Interface mutations in an antibody Fv designed against archaeal ribosomal protein eS6

An arginine projecting from a helix, hydrogen-bonded to the backbones of neighbouring antibody loops, marks this site on the archaeal small ribosomal subunit protein eS6. Beside it lie a hydrophobic patch, acidic strand residues and several lysines. All structures and binding effects described here are computational predictions rather than measurements.

Target sequence: MEYKINISNSKTGKSYQQEVKDEKAERLNGARLGESFDGSILGLKGYTLEITGGSDKSGFPMKKGVRGSGRVRILLRRGTGYRPEGRVRKKKTVRGERIDGDIVQINTKVIKEGKKSIDELLGASNPEDSGEKTEEEQKE

Starting design: VH: QVKLVESGGGVVQPGRSLRLSCEASGFSLGIYEIHWVRQAPGKGLEWVAVIDALGEDKYYADSVKGRFTISRDNSKNTVFMQMDSLRAEDTAVYYCHRFEYGEYGPEDYWGQGTLVTVSS VL: DIQMTQSPSTLSASVGDRVTITCRASQSVEDWLAWYQQKAGKAPKLLIYKAKNLDSGVPSRFSGSGSETDFTLTISSLQPDDVATYYCQQLYDYPYTFGQGTKVEIK

The predicted pose of the binder on its target:
Amino acid sequence: MEYKINISNSKTGKSYQQEVKDEKAERLNGARLGESFDGSILGLKGYTLEITGGSDKSGFPMKKGVRGSGRVRILLRRGTGYRPEGRVRKKKTVRGERIDGDIVQINTKVIKEGKKSIDELLGASNPEDSGEKTEEEQKE
Amino acid sequence: QVKLVESGGGVVQPGRSLRLSCEASGFSLGIYEIHWVRQAPGKGLEWVAVIDALGEDKYYADSVKGRFTISRDNSKNTVFMQMDSLRAEDTAVYYCHRFEYGEYGPEDYWGQGTLVTVSS
Amino acid sequence: DIQMTQSPSTLSASVGDRVTITCRASQSVEDWLAWYQQKAGKAPKLLIYKAKNLDSGVPSRFSGSGSETDFTLTISSLQPDDVATYYCQQLYDYPYTFGQGTKVEIK
């Protein structure tokens, strides 16, 4: 089980992506859109994050207010008047508001900063290992 | 629904130990930090300790550091506080507390508290 | 440690009075400040979070103001149900310290 987690920090204007696997990923099951959680699950000690969205491998989004976790087809009816011989159906597939194992991408935002920057926490081995920040900054 | 229940309080002599438990129901503790807050009889609230979701980072108030140990067992949906070398000033009601916020506003849950009395 | 100084320690007021409780932090806590109400024999109940926001179900006569180091809880018209002890707590940095409390009485 693996989730791709997007992390937006509006204070810094930066976005990050992390992957969580197995036991850590399973802990996120059942959490819903709009809930917050401890960022330590993502290696972001001291941070608090909010779940803002998610999608499955087919790209169907989680929708706030839809109970549960699975895919739900929303049947749209025609406006005024039904015509018995003609039927217009709009099928709109969304997912419930709660995370389950079929989700592949989860979007989050920072709502409380930790003491260390996300750059420092996620570059934990060495800021100069596979791409110096200074060198990348100069090229971009 | 969502509920935190403390247990393990009692009357003990100074220097003895107690272990408090905080069991959650209606939600999983696995992604939340959990706090202990205490209140001596007739006194104010005092923050005591926190454990993060992973159980890796723990912080203690200076008044209990070195004597109290917070831990968690997510398979039991429970946070523990081992209280060693208890002193008379540790006499209090002990609450577990979860406080986070998001789009729905704050998630503020307190248990009912468990009384610890340390007297000779 | 961030010290939270709350005043007054006790406050006696008549029904309908405007009540003001203050909380001062020894250093900036930004807006990471909560206010709690505690009635005798009960766990605390959240009133205000992030200094200024009412928790769901809290009467609109309660309000919070301030930022950084100076914070105020106001009850615009004191009611009998508001007899309680009130605490501020900073949620900026560990330890998440409380003020010493303000006991509000009617008389």

Antibody residues are labelled HC (heavy chain) or LC (light chain), and unlabelled residues belong to the target. Numbering is sequential along each chain. Each trial modifies the working design, the best so far, and is compared with it.

Trial 1 combines HC Gly30Gln and HC Tyr101Gln. The glycine makes a backbone hydrogen bond to Arg27, while the tyrosine makes one to Ser36 and rests against Ile111. Checked in silico, the pair looks like a large downgrade and is dropped. The variant cannot be placed reliably on the target. Loss of aromatic packing may contribute, but the mutations cannot be judged separately.

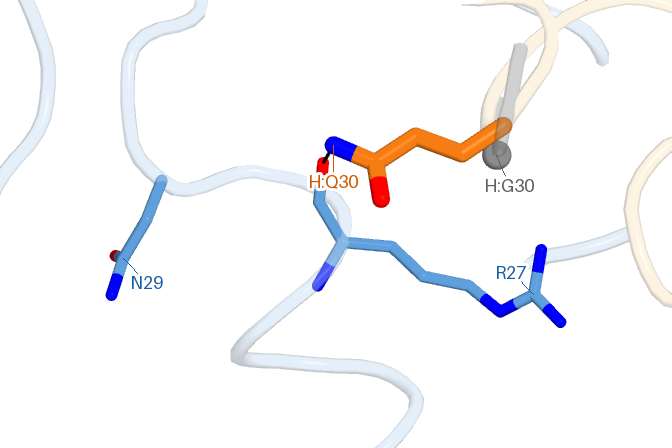
HC Gly30Gln beside Arg27 and Asn29, with the old residue in gray, the new side chain in orange and target residues in blue. Throughout, dashed lines are the polar contacts of just the one model drawn; the text follows the consensus of the predictions, so the two can differ.

Trial 2 makes HC Leu54Ile and LC Tyr96Thr. The leucine lies against the helical residues Lys24, Ser40 and Ile41, and the tyrosine hydrogen-bonds to Lys112. Predicted affinity stands below that of the working design, which is retained. The new geometry is uncertain. Isoleucine branches closer to the backbone and may fit less well, while threonine may be too short to reach Lys112.

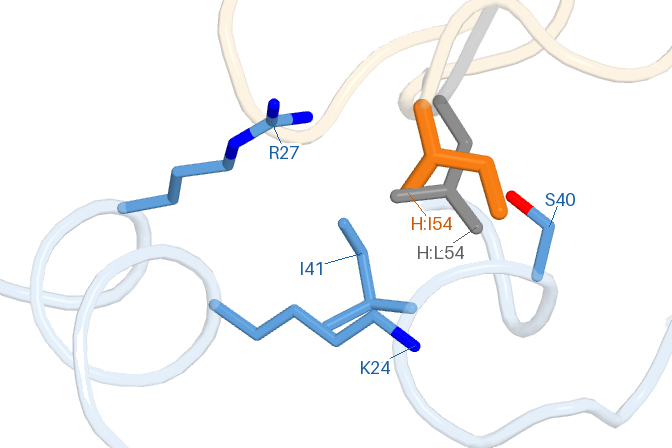
HC Leu54Ile with Lys24, Arg27, Ser40 and Ile41.

Trial 3 pairs HC Leu54Gln, at the same helical patch, with LC Trp32Glu, which replaces a ring lying against Lys112. Scoring suggests much poorer predicted binding, and neither is kept. No dependable binding mode emerges. Both mutations trade nonpolar surface for polar groups, a loss that an acid near the lysine may not repay.

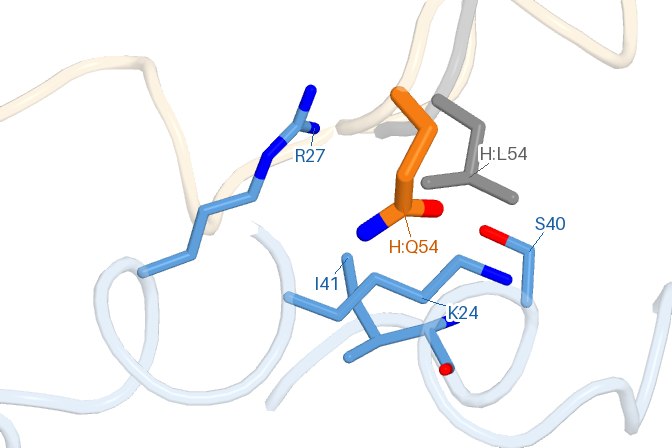
HC Leu54Gln overlaid on the working design's pose, with Lys24, Arg27, Ser40 and Ile41.

Trial 4 alters CDR-H3 with HC Tyr101Met, HC Gly102Pro and HC Tyr104Asn. HC Tyr101 contacts Ser36 and Ile111, and the glycine grazes Gly34, Ser36, Glu50 and Ile111. HC Tyr104 covers Arg32, Leu33, Gly34 and Lys64 and hydrogen-bonds to the Leu33 backbone. With these applied, contact with the target is expected to weaken greatly, so they are discarded. The complex is poorly defined, perhaps because the loop loses aromatic surface while proline restricts its backbone.

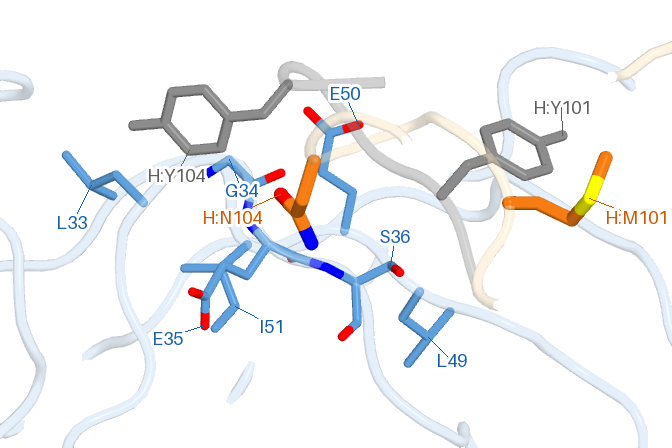
HC Tyr104Asn and HC Tyr101Met overlaid on the working design's pose, near Leu33 to Ser36 and Leu49 to Ile51.

Trial 5 introduces HC Tyr104Phe, at the residue bonded to Leu33, and LC Tyr92His, at one that only brushes Lys112. In silico this looks like a downgrade, and the working design stands. The new contacts are uncertain, although removing the hydroxyl of HC Tyr104 plausibly costs the bond to Leu33.

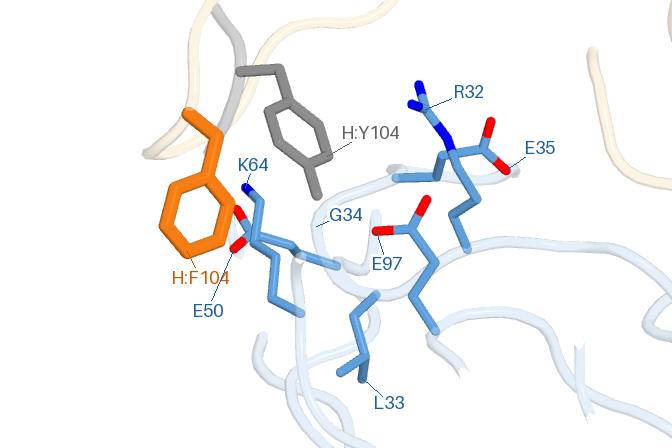
HC Tyr104Phe with Arg32, Leu33, Gly34 and Lys64 among the surrounding residues.

Trial 6 combines HC Glu33Lys, HC Gly102Lys and LC Lys52Thr. The glutamate sits near the like-charged Asp38, the glycine skims the strands around Gly34 and Glu50, and LC Lys52 has no persistent target contact. Computed affinity stands above that of the working design, and all three are carried forward. HC Lys33 now lies against Asp38, HC Lys102 lightly contacts Gly34, Glu35, Ser36 and Glu50, and LC Thr52 remains unengaged. HC Glu103 gains a salt bridge to Lys109 but gives up its Gly34 contacts and its packing against Lys64. Better charge matching with this acidic surface is a likely explanation, though no single mutation can be credited.

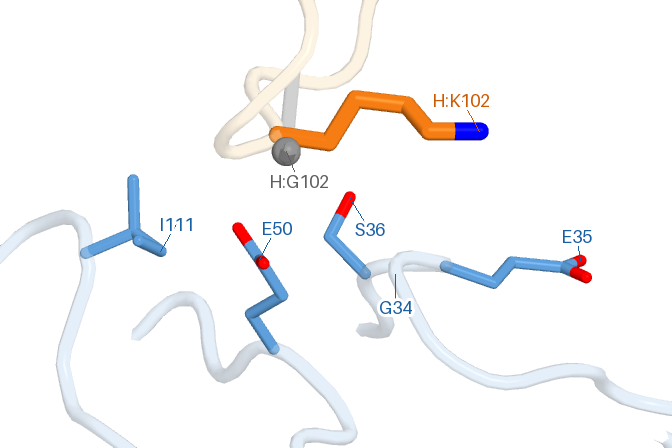
HC Gly102Lys with Gly34, Glu35, Ser36, Glu50 and Ile111.

Trial 7 makes HC Gly30Val, at the backbone bond to Arg27, and HC Glu100Thr, at a residue in marginal contact with Ser36 and Thr48. Scoring suggests better modelled binding, and both join the working design. The valine keeps the bond and adds packing against Arg27, while the threonine settles against Ser36. HC Ile31 gains contact with Glu35, HC Leu54 with Arg27 and HC Tyr101 with Lys112. This closer fit appears to outweigh the loss of hydrogen bonds from LC Leu91 and LC Tyr96 to Lys112.

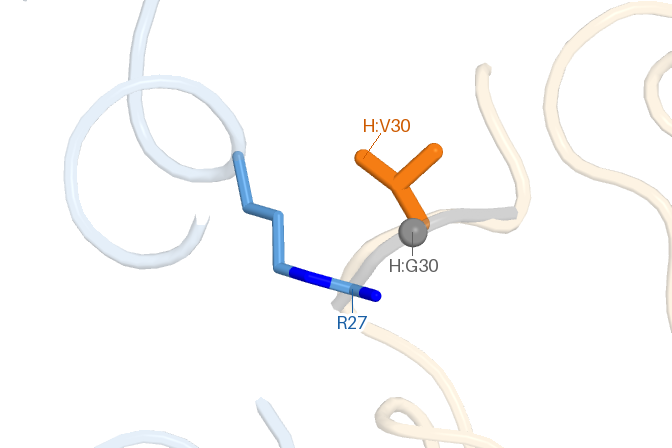
HC Gly30Val beside Arg27.

Trial 8 pairs HC Tyr59Asp with HC Glu103Asp. The tyrosine has no stable target contact, whereas the glutamate forms a salt bridge to Lys109 and a backbone hydrogen bond to the like-charged Glu50. When both are applied, binding is predicted to persist roughly unchanged, and neither is adopted. HC Asp103 preserves both interactions, suggesting that either acid can serve here. LC Leu91 regains its bond to Lys112, while packing is lost between HC Ile31 and Glu35 and between LC Asp93 and Lys115.

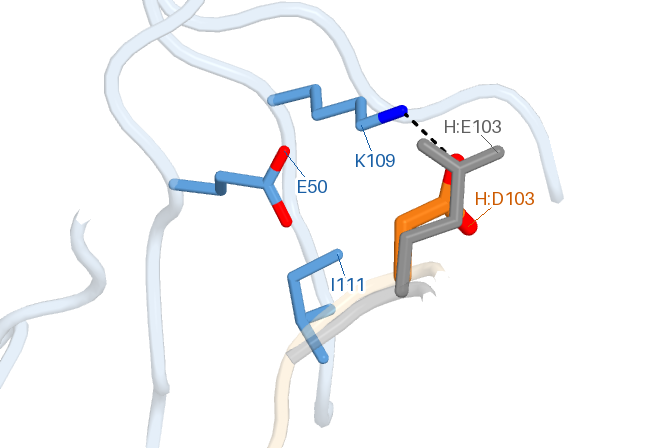
HC Glu103Asp with Glu50, Lys109 and Ile111.

Trial 9 introduces HC Ile31Thr and HC Leu54Ser. The isoleucine nestles among Arg27, Glu35, Phe37 and Ile41, its backbone bonded to that of Asp38. The leucine meets Lys24, Arg27, Ser40 and Ile41. Checked computationally, the pair looks like a severe downgrade and is set aside. No reliable pose is obtained. Smaller, polar side chains probably leave the hydrophobic patch around Ile41 poorly covered.

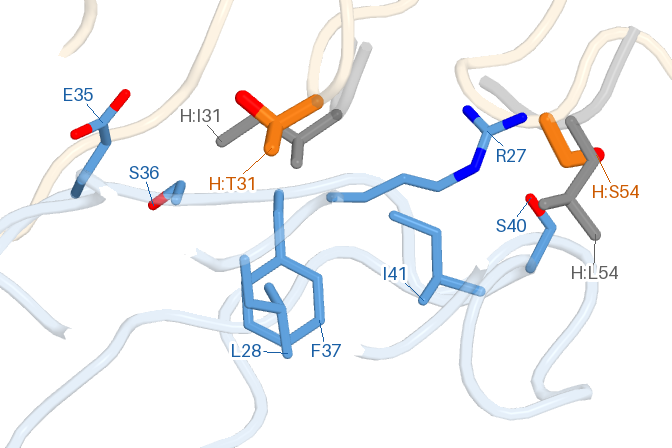
HC Ile31Thr and HC Leu54Ser overlaid on the working design's pose, near Arg27, Glu35, Phe37, Ser40 and Ile41.

Trial 10 makes LC Trp32Val and LC Tyr94His. The tryptophan leans on Lys112, and the tyrosine has no consistent partner on the target. Predicted affinity falls far below that of the working design, so both are dropped. The interface is unresolved, but valine is probably too small to replace an indole ring along the lysine side chain.

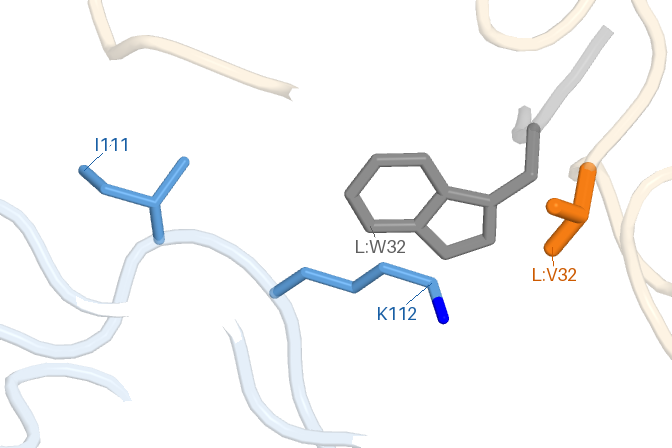
LC Trp32Val with Ile111 and Lys112.

Trial 11 combines HC Tyr32Thr and LC Trp32Tyr. HC Tyr32 both touches and hydrogen-bonds to Glu35, while the tryptophan adjoins Lys112. Scoring predicts much poorer binding, and the working design is unchanged. The variant's placement is uncertain. Threonine may fall short of Glu35, the smaller ring may cover Lys112 less well, or both.

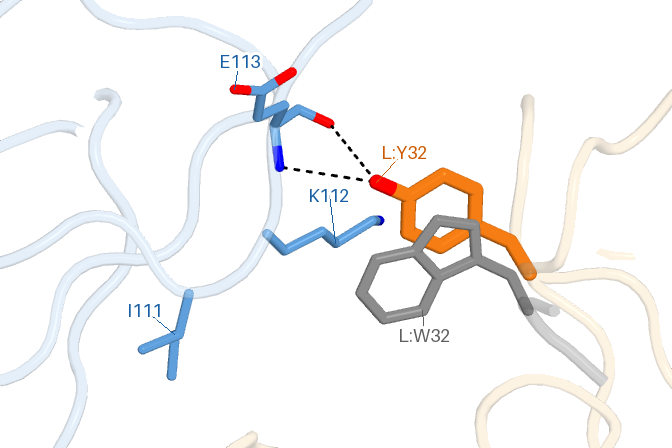
LC Trp32Tyr with Ile111, Lys112 and Glu113.

Trial 12 brings together HC Val30Pro, HC Leu54Tyr and LC Tyr92Gln. The valine and leucine both contact Arg27, the leucine also meets Lys24, Ser40 and Ile41, and LC Tyr92 grazes Lys112. With these applied, contact with the target is expected to weaken sharply, and none is kept. Without a trustworthy structure the cause is conjectural: proline may distort CDR-H1, and tyrosine may be too bulky for the leucine's place.

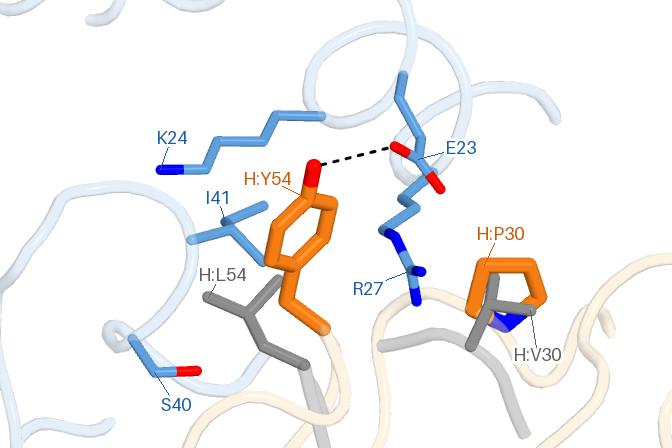
HC Leu54Tyr and HC Val30Pro with Glu23, Lys24, Arg27, Ser40 and Ile41.

Trial 13 makes HC Leu29Ile and LC Asp31Glu, at residues without lasting target contacts. Checked in silico, the pair looks like an upgrade and is carried forward. Neither new side chain engages the target steadily, although HC Glu103 now also lies against Lys109 and LC Leu91 recovers its backbone bond to Lys112. Direct contacts do not explain the gain, which may reflect small shifts in the loops.

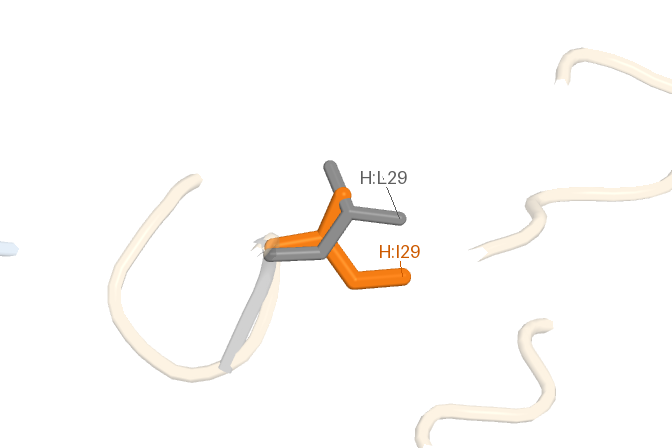
HC Leu29Ile, with no target residue near enough to be shown.

Trial 14 introduces HC Tyr32Pro and HC Tyr101Trp. The first tyrosine engages Glu35, and the second rests on Lys112 with a backbone bond to Ser36. Modelled affinity stands far below that of the working design, which is retained. No clear binding mode is found. Proline cannot reproduce the side-chain bond to Glu35, and tryptophan may crowd a space suited to tyrosine.

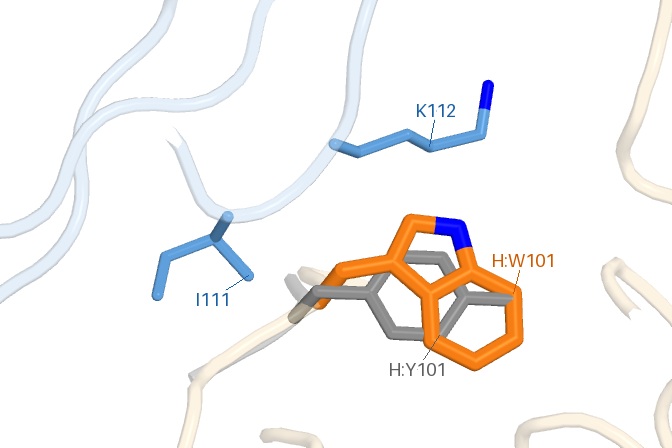
HC Tyr101Trp overlaid on the working design's pose, with Ile111 and Lys112.

Trial 15 pairs LC Glu30Lys with LC Tyr92Asn. At this stage the glutamate has only glancing contact with Lys11, as does the tyrosine with Lys112. Scoring suggests better predicted binding, and both are kept. LC Lys30 makes no stable contact, LC Asn92 brushes Lys112 and Lys115, and LC Glu31 forms a new salt bridge to Lys11. Removing the neighbouring acid may free Lys11 for this pairing, although neither mutation is tested alone.

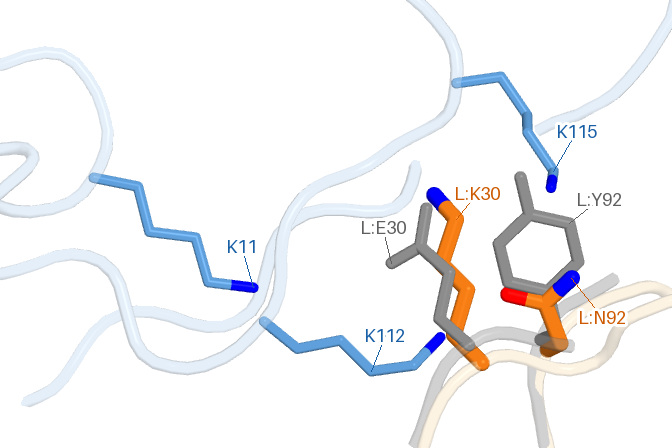
LC Tyr92Asn and LC Glu30Lys with Lys11, Lys112 and Lys115.

The best design overall carries the mutations of trials 6, 7, 13 and 15. These are Leu29Ile, Gly30Val, Glu33Lys, Glu100Thr and Gly102Lys in the HC, and Glu30Lys, Asp31Glu, Lys52Thr and Tyr92Asn in the LC. It is predicted to bind far better than the starting design, and its interface is modelled with confidence.

Final design: VH: QVKLVESGGGVVQPGRSLRLSCEASGFSIVIYKIHWVRQAPGKGLEWVAVIDALGEDKYYADSVKGRFTISRDNSKNTVFMQMDSLRAEDTAVYYCHRFTYKEYGPEDYWGQGTLVTVSS VL: DIQMTQSPSTLSASVGDRVTITCRASQSVKEWLAWYQQKAGKAPKLLIYKATNLDSGVPSRFSGSGSETDFTLTISSLQPDDVATYYCQQLNDYPYTFGQGTKVEIK

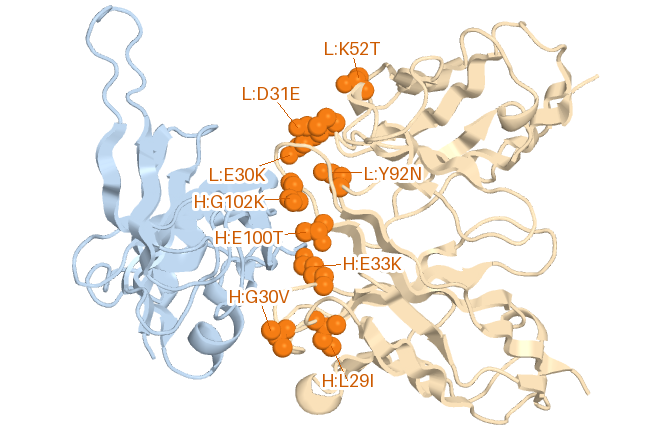
The final complex, with the target in pale blue, the antibody in pale orange and side chains that differ from the start as orange spheres.

For this target, the predictions favor aliphatic side chains over Arg27 and the Phe37 and Ile41 patch, supplied by HC Val30, HC Ile31 and HC Leu54, with HC Ala53 adding backbone bonds. They favor keeping HC Tyr32 against Glu35, and HC Tyr101 and LC Trp32 against Lys112. Along the acidic strand they prefer a combination of lysines at HC 33 and HC 102 and a compact, neutral residue at HC 100. Acids at HC 57, HC 103, LC 31 and LC 93 pair with Lys45, Lys109, Lys11 and Lys115, respectively.

The predictions disfavor polar or reshaped replacements for HC Leu54, prolines in the contacting HC loops, and exchanges of the interface aromatics named above, even for other rings. An acid facing Asp38 from HC 33 also appears best avoided. Because every trial changes several residues, these preferences remain inferences, best supported at HC 54, HC 101 and LC 32, where every variant tried is predicted to bind less well.